Scientist: How does a minibinder grip a surface where greasy side chains lie among charged ones and exposed backbone? That is the problem at this site on a nucleotidyltransferase domain-containing protein from Fusobacteriaceae.

The target is: MKDEIIQIILEKLKDIDKEIVYIFGSYAKKENTEDSDVDIAFYSKDEYDSFDIFLLAQEISSEIKKEVDLVQLKNSSTVFQKEVVENGIYIYEKSSTLREKFELLVYKKYFKLNEERKEIIDNYEV

The starting binder is: MSLLEAALISEEALEEVKEGIDEGDFEKASENMEKVESVMYEAIGDNEKLREKFEEALEKATYEGATTRIGKLKAKSAIDELKFAIYALVALQ

Modelled complex:
Amino acid sequence: MKDEIIQIILEKLKDIDKEIVYIFGSYAKKENTEDSDVDIAFYSKDEYDSFDIFLLAQEISSEIKKEVDLVQLKNSSTVFQKEVVENGIYIYEKSSTLREKFELLVYKKYFKLNEERKEIIDNYEV
Amino acid sequence: MSLLEAALISEEALEEVKEGIDEGDFEKASENMEKVESVMYEAIGDNEKLREKFEEALEKATYEGATTRIGKLKAKSAIDELKFAIYALVALQ
Repeated sequence: MKDEIIQIILEKLKDIDKEIVYIFGSYAKKENTEDSDVDIAFYSKDEYDSFDIFLLAQEISSEIKKEVDLVQLKNSSTVFQKEVVENGIYIYEKSSTLREKFELLVYKKYFKLNEERKEIIDNYEV
Repeated sequence: MSLLEAALISEEALEEVKEGIDEGDFEKASENMEKVESVMYEAIGDNEKLREKFEEALEKATYEGATTRIGKLKAKSAIDELKFAIYALVALQ
């Protein structure tokens, strides 16, 4: 992804009190084309109104001339958070300590869910 | 039907839901969600506590509007969350 696009994204997100910003999807996997959507996720301790987030995505889209999805991670599912953390690339972090702790927590929650499932299945009686 | 048997059947059906979402085949997704509901409600029976928890999980498992790539990813993630919630019900019985 071009540095100019990253800078536009971060400038448009300047008023969000964010801890981390990720790019995910095709741009993160380097499978993008000129027409590919830009998928942006952010983590904030605060929850933002989804209509305001939609409008912000449209502002970014207008400036970079690409379709943009903007997603807040705070209330996203654990499985979705794990997908973003695992397959995304961070473009902003307030503190590497905070980002690393957030990512470890996401993986820990996901592993717990899957370990609980495996234990239930393994205790299956015929 | 035991709740564990219903959960195992539900997991297989939920994989078909995710496949339907990916293919844009929402009839396939809907048919498999109905199967999940059918087997889970049968196994839960009159247990109101389990029913309430299942319905909470089911309400979050929306694939409405999953026509874009990000919408499909969010929907499939929500379907996997429902899978985990179903197994959590087995642990609660």

Colleague: The structures and binding changes are all computed, with nothing measured at the bench. Each step substitutes binder residues in the running best, and only improvements carry forward.

Scientist: Binder Y87 lies against target R117, I120 and I121. What does Y87→L do to complex formation?

Colleague: It is predicted to be strongly disfavoured, and no reliable docking emerges. Leucine probably cannot span the surface that the ring covers.

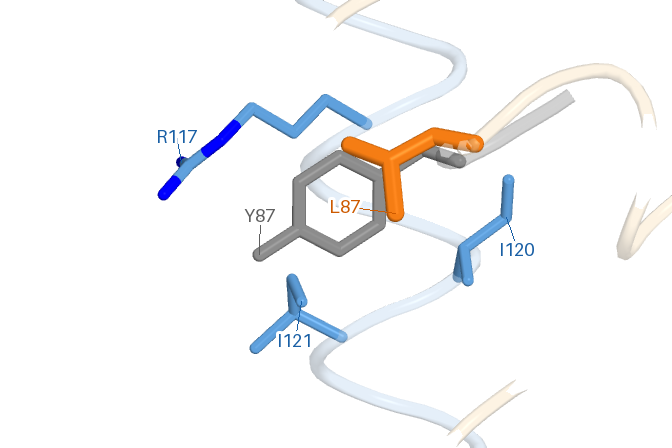
Y87→L beside target R117, I120 and I121, with the old side chain gray, the new one orange and target residues blue. Here and below, any dashes link polar atoms that lie close in one sampled model; the text goes by what most predictions agree on, which may be fewer bonds.

Scientist: Binder I70 touches target F24, D69 and F80. Does I70→M tighten or loosen binding?

Colleague: The prediction is tighter, making this the running best. Methionine adds target V71, perhaps because its unbranched, nonpolar chain reaches further.

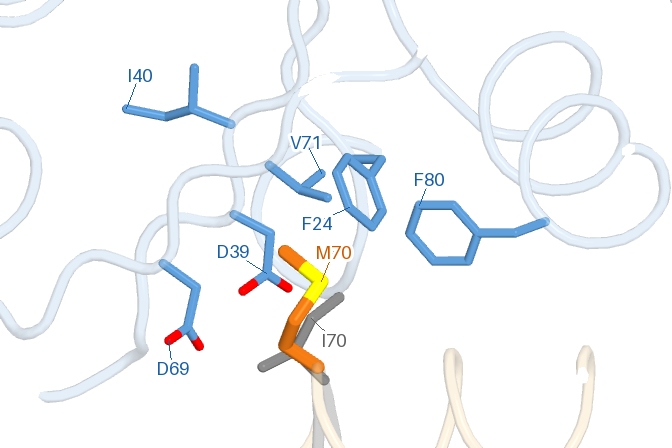
I70→M with target F24, D69, V71 and F80.

Scientist: Binder E81 touches target S77 and V79 and hydrogen-bonds to the backbone of T78 and V79. How does E81→R compare with the running best?

Colleague: It is expected to bind much more weakly, with no dependable placement. Arginine presumably cannot replace a carboxylate that accepts backbone hydrogen bonds.

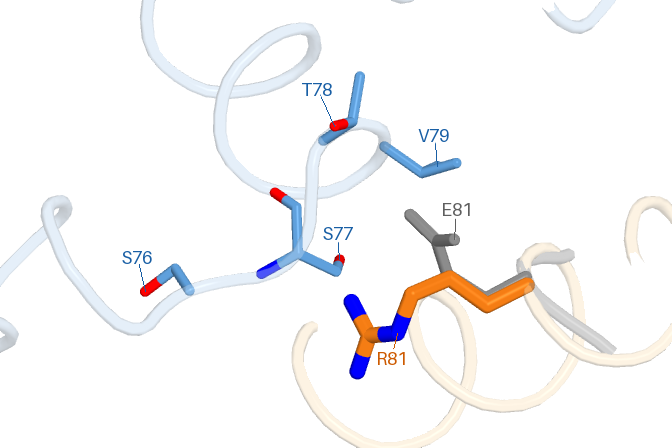
E81→R overlaid on the earlier pose, near target S77, T78 and V79.

Scientist: Binder M70 contacts target F24, D69, V71 and F80. Does M70→L damage binding?

Colleague: It does; predicted binding suffers. Both L70 and binder K74 miss target V71, suggesting that the branched chain fits less well.

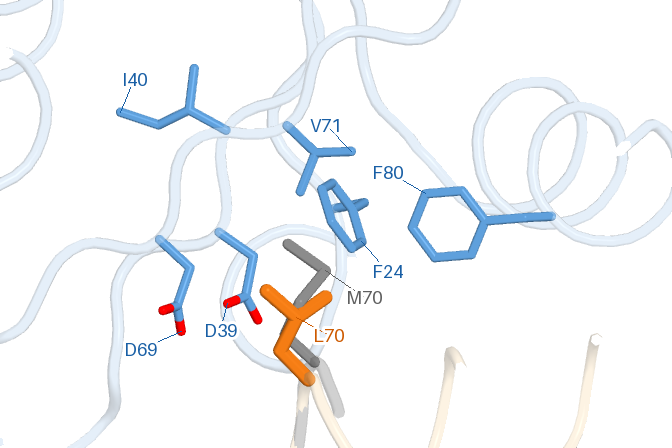
M70→L with target F24, D69, V71 and F80.

Scientist: Binder E11 and R69 form salt bridges with target R117 and D39 respectively, while E81 holds the target backbone. Would E11→Q, R69→L and E81→S together destabilise the complex?

Colleague: Yes, severe destabilisation is predicted, leaving the arrangement uncertain. Three polar attachments change at once, so none can be singled out.

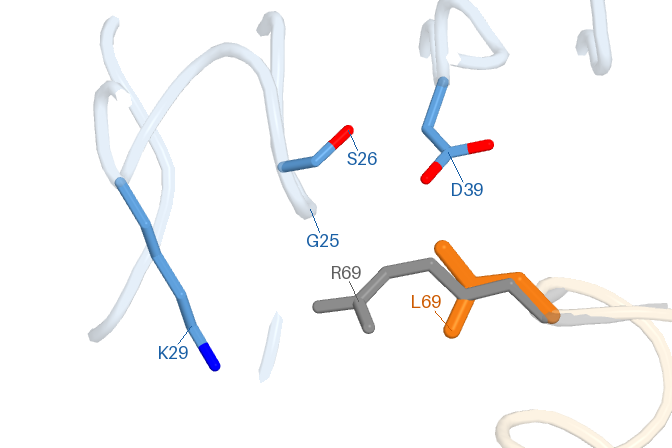
R69→L overlaid on the earlier pose, near target G25, K29 and D39.

Scientist: Binder S77 sits against target V79 and F80. Predict how S77→V affects complex formation.

Colleague: It is computed to be heavily disfavoured. Valine keeps both neighbours and binder E5 gains a hydrogen bond to target Y124, but binder M70 loses target V71 and F80. The extra bulk may wedge the surfaces apart.

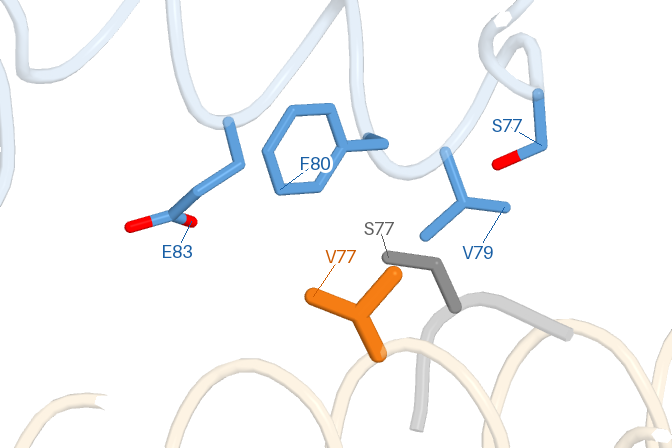
S77→V facing target V79, F80 and E83.

Scientist: Binder E5 touches target Y124, E81 holds the target backbone, and binder K83 lies against like-charged target R117. With E5→Q, E81→M and K83→Q, is binding tightened or loosened?

Colleague: Greatly loosened in the prediction, with no trustworthy docking. Losing E81's hydrogen bonds is a plausible cause, though it isn't isolated here.

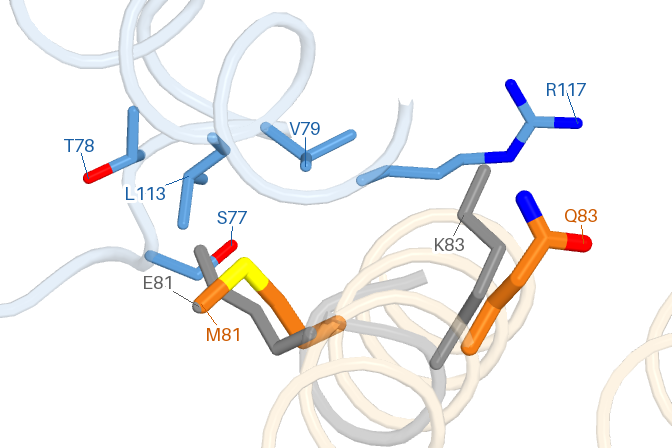
E81→M and K83→Q with target T78, V79 and R117.

Scientist: Binder M70 and S77 share target F80, and Y87 covers target I120 and I121. Describe binding with M70→K, S77→I and Y87→L.

Colleague: It is modelled as far weaker than the running best, without a settled placement. Y87→L was very costly alone; the others' shares are unclear.

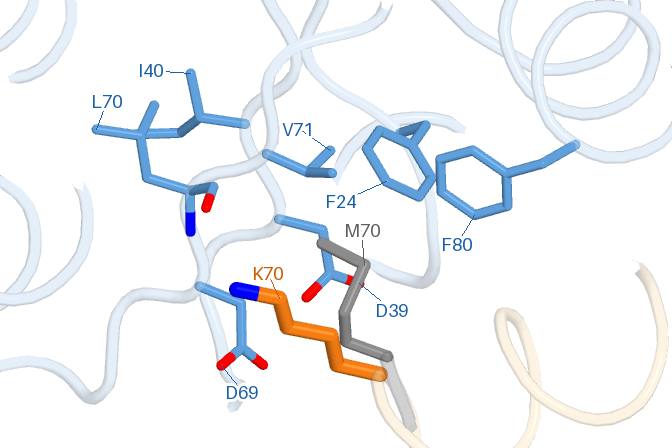
M70→K overlaid on the earlier pose, near target F24, D69, V71 and F80.

Scientist: Binder L4 touches target Y124, K74 touches target V71 and F80, and K76 has no lasting partner. Do L4→F, K74→M and K76→I damage binding?

Colleague: They don't; predicted binding improves, and all three carry forward. F4 spans target I120, I121 and Y124, M74 keeps lysine's partners, and I76 still lacks any. Binder A91 gains target I120, while binder L8 and F84 shed contacts. Broader nonpolar coverage may help, but no single substitution can take the credit.

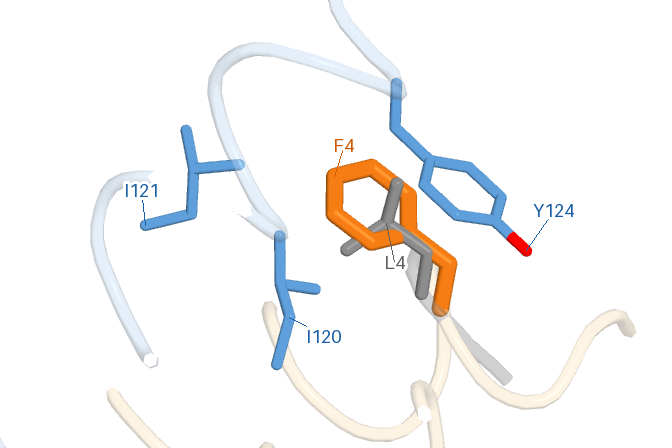
L4→F with target I120, I121 and Y124.

Scientist: Binder M70 now touches target D39 alongside F24, D69, V71 and F80. Would M70→L destabilise this complex?

Colleague: Yes, it is expected to be less stable. Leucine reaches target V71 this time but misses D39, again suggesting a poorer shape match.

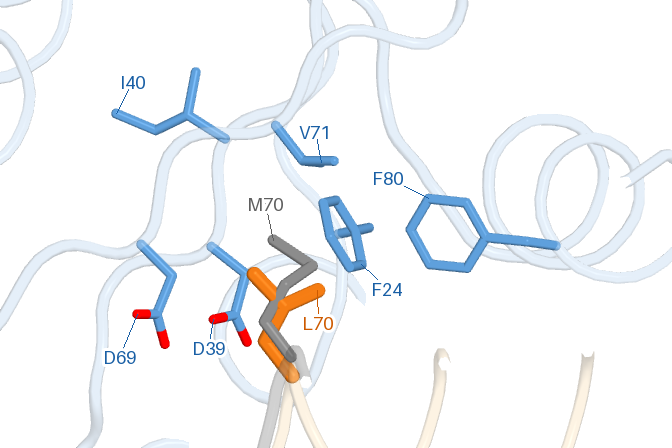
M70→L with target F24, D39, V71 and F80.

Scientist: Binder R69 pairs with target D37 and D39, L73 meets target F24 and F80, and Y87 covers target R117, I120 and I121. What do R69→P, L73→E and Y87→E do to complex formation?

Colleague: It is predicted to be strongly disfavoured, and the docking is unresolved. Lost salt bridges, proline in a helix and charges against greasy patches could all contribute.

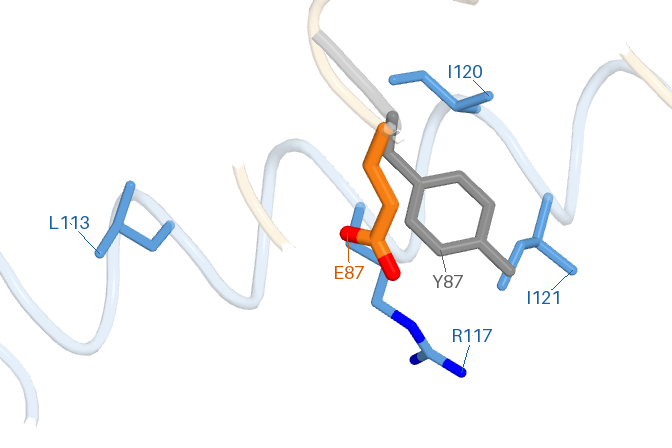
Y87→E overlaid on the earlier pose, near target R117, I120 and I121.

Scientist: Binder D80 rests on target V79. Does D80→V tighten or loosen binding?

Colleague: Seemingly neither, as modelled, so D80 stays. Valine keeps that contact, which apparently doesn't need a charge.

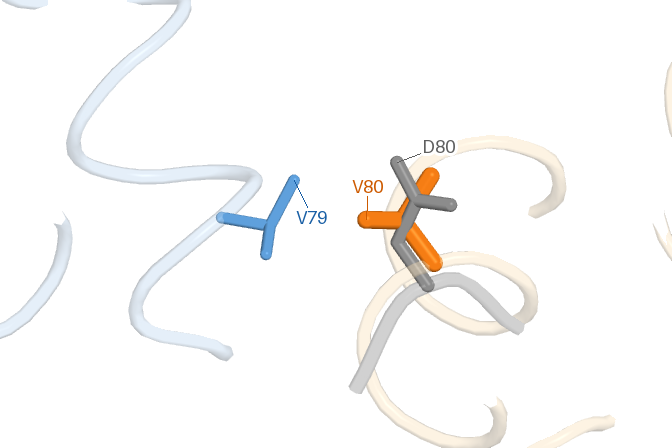
D80→V beside target V79.

Scientist: Binder T68, in a loop, grazes target D69. How does T68→S compare with the running best?

Colleague: It is predicted to bind more tightly and is kept. Serine also only brushes D69, so the contacts don't explain the gain.

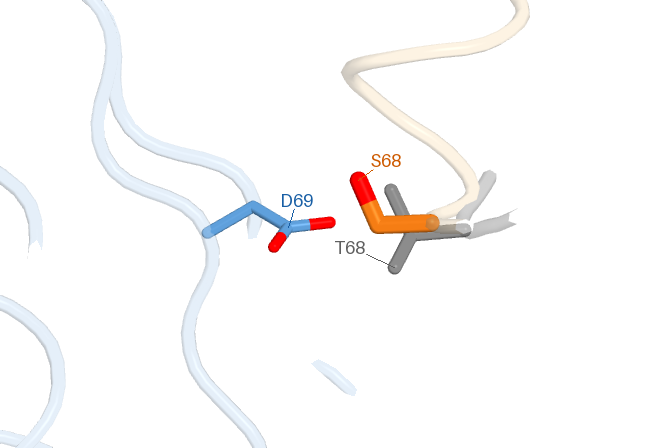
T68→S beside target D69.

Scientist: Binder M70 contacts target F24, D39, D69, V71 and F80, now with a backbone hydrogen bond to D69. Assess whether M70→I damages binding.

Colleague: It does; computed binding declines. Isoleucine retains only target F24 and D69, without the hydrogen bond, probably for lack of reach and flexibility.

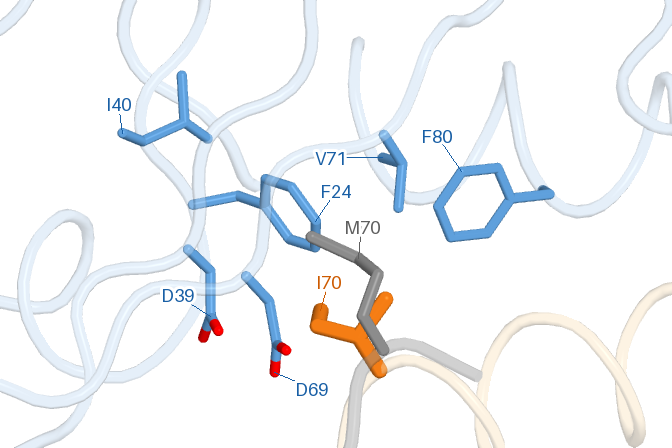
M70→I with target F24, D69, V71 and F80.

Scientist: Binder S68 skims target D69, M70 fills the neighbouring pocket, and S77 meets target V79 and F80. Would S68→Y, M70→R and S77→N destabilise the complex?

Colleague: Yes, greatly, by prediction. Y68 has no stable partner, R70 only grazes target D69, and N77 adds target E83. Binder R69 loses its salt bridge to target D39, and E81 its hydrogen bond to target T78. Together, the larger side chains may displace the binder.

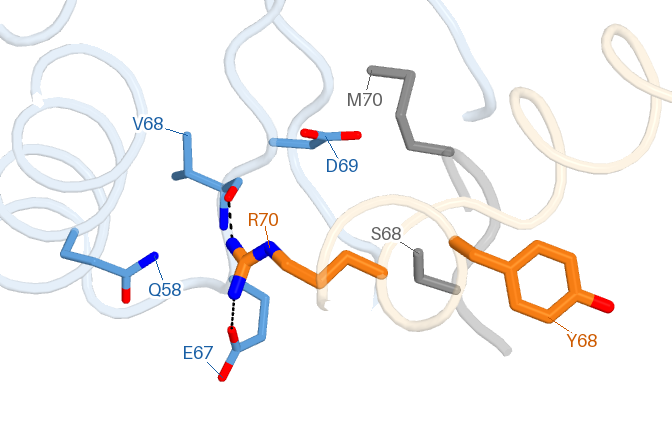
M70→R and S68→Y near target Q58, E67, V68 and D69, with the old binder overlaid on the new pose.

Scientist: Binder M70 sits between target F24, D39, D69, V71 and F80. Predict the effect of M70→F on complex formation.

Colleague: It is expected to be strongly disfavoured. The ring misses target D39 and F80, binder M74 loses target V71, and E81 releases target T78. A rigid ring seems to disturb packing further along the helix.

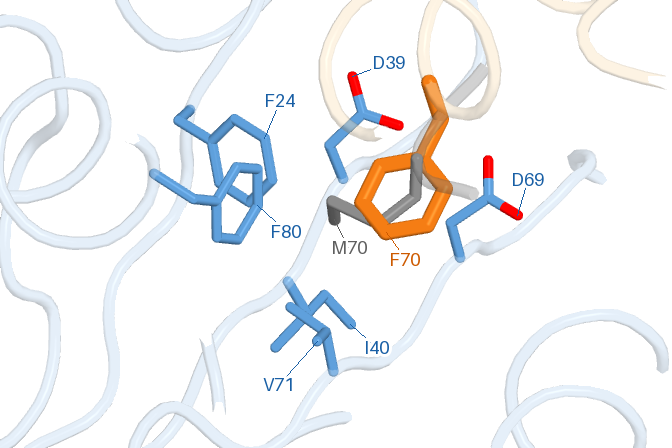
M70→F with target F24, D39, V71 and F80.

Scientist: With M70→Y in that same pocket, is binding tightened or loosened?

Colleague: Much loosened, by the look of the prediction. Tyrosine touches target D69, V71 and F80 but misses F24 and D39, and binder M74 again loses target V71. Ring bulk is the likely trouble.

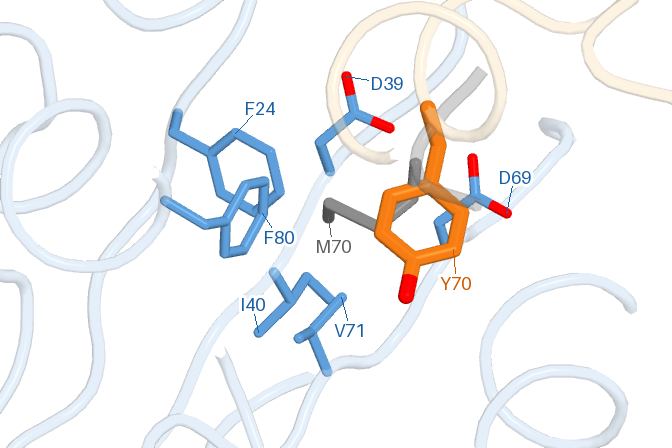
M70→Y with target F24, D39, V71 and F80.

Scientist: Binder L73 leans on target F24 and F80. Describe how L73→F binds.

Colleague: More weakly than the running best, as computed. It keeps both aromatic partners and adds target E83, so the contacts leave the decline unexplained.

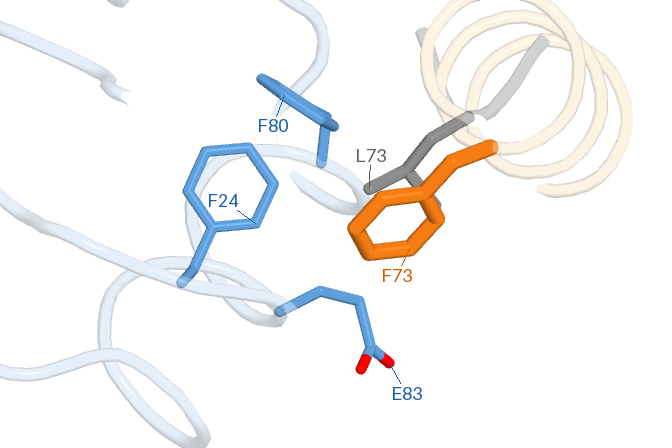
L73→F with target F24, F80 and E83.

Scientist: Binder M70 borders target D39 and D69 as well as F24, V71 and F80. Does M70→E damage binding?

Colleague: It does; predicted binding suffers badly. Glutamate loses target F80 and brings negative charge close to both aspartates, which probably repel it.

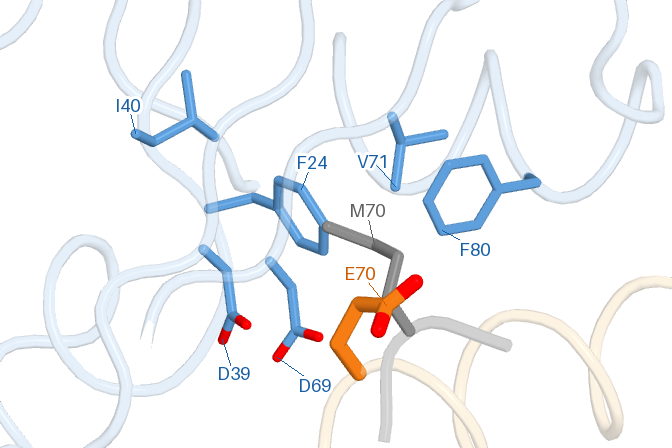
M70→E with target D39, D69 and F80.

Scientist: Which design comes out best overall?

Colleague: The one carrying L4→F, T68→S, I70→M, K74→M and K76→I. Its interface is confidently modelled, and its predicted binding is far better than the starting binder's.

Its sequence is: MSLFEAALISEEALEEVKEGIDEGDFEKASENMEKVESVMYEAIGDNEKLREKFEEALEKATYEGATSRMGKLMAISAIDELKFAIYALVALQ

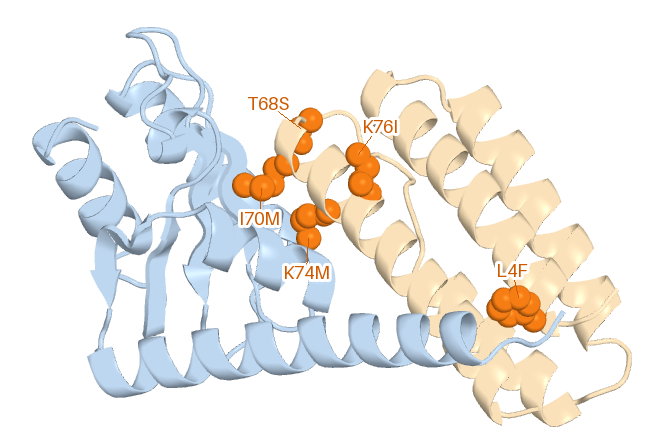
The final complex, with the target pale blue, the binder pale orange and side chains that differ from the start as orange spheres.

Scientist: So what does this target want from a binder?

Colleague: The predictions favour an interface carried mainly by the binder's fourth helix. They prefer flexible, nonpolar M70 against target F24, V71 and F80, with leucine at binder 73 and small serine at 77. They also favour the E81 carboxylate on the backbone of target T78 and V79, and aromatic Y87 across target R117, I120 and I121.

Binder S68 helps for unclear reasons, while F4, M74 and I76 are supported only as a group. Binder E11 and R69 supply salt bridges and F84 packs broadly, though none is tested alone. Binder position 80 accepts aspartate or valine.

The predictions argue against branching, rings or negative charge at binder 70, added bulk at 73 or 77, removing the carboxylate at 81, and trading the ring at 87 for leucine.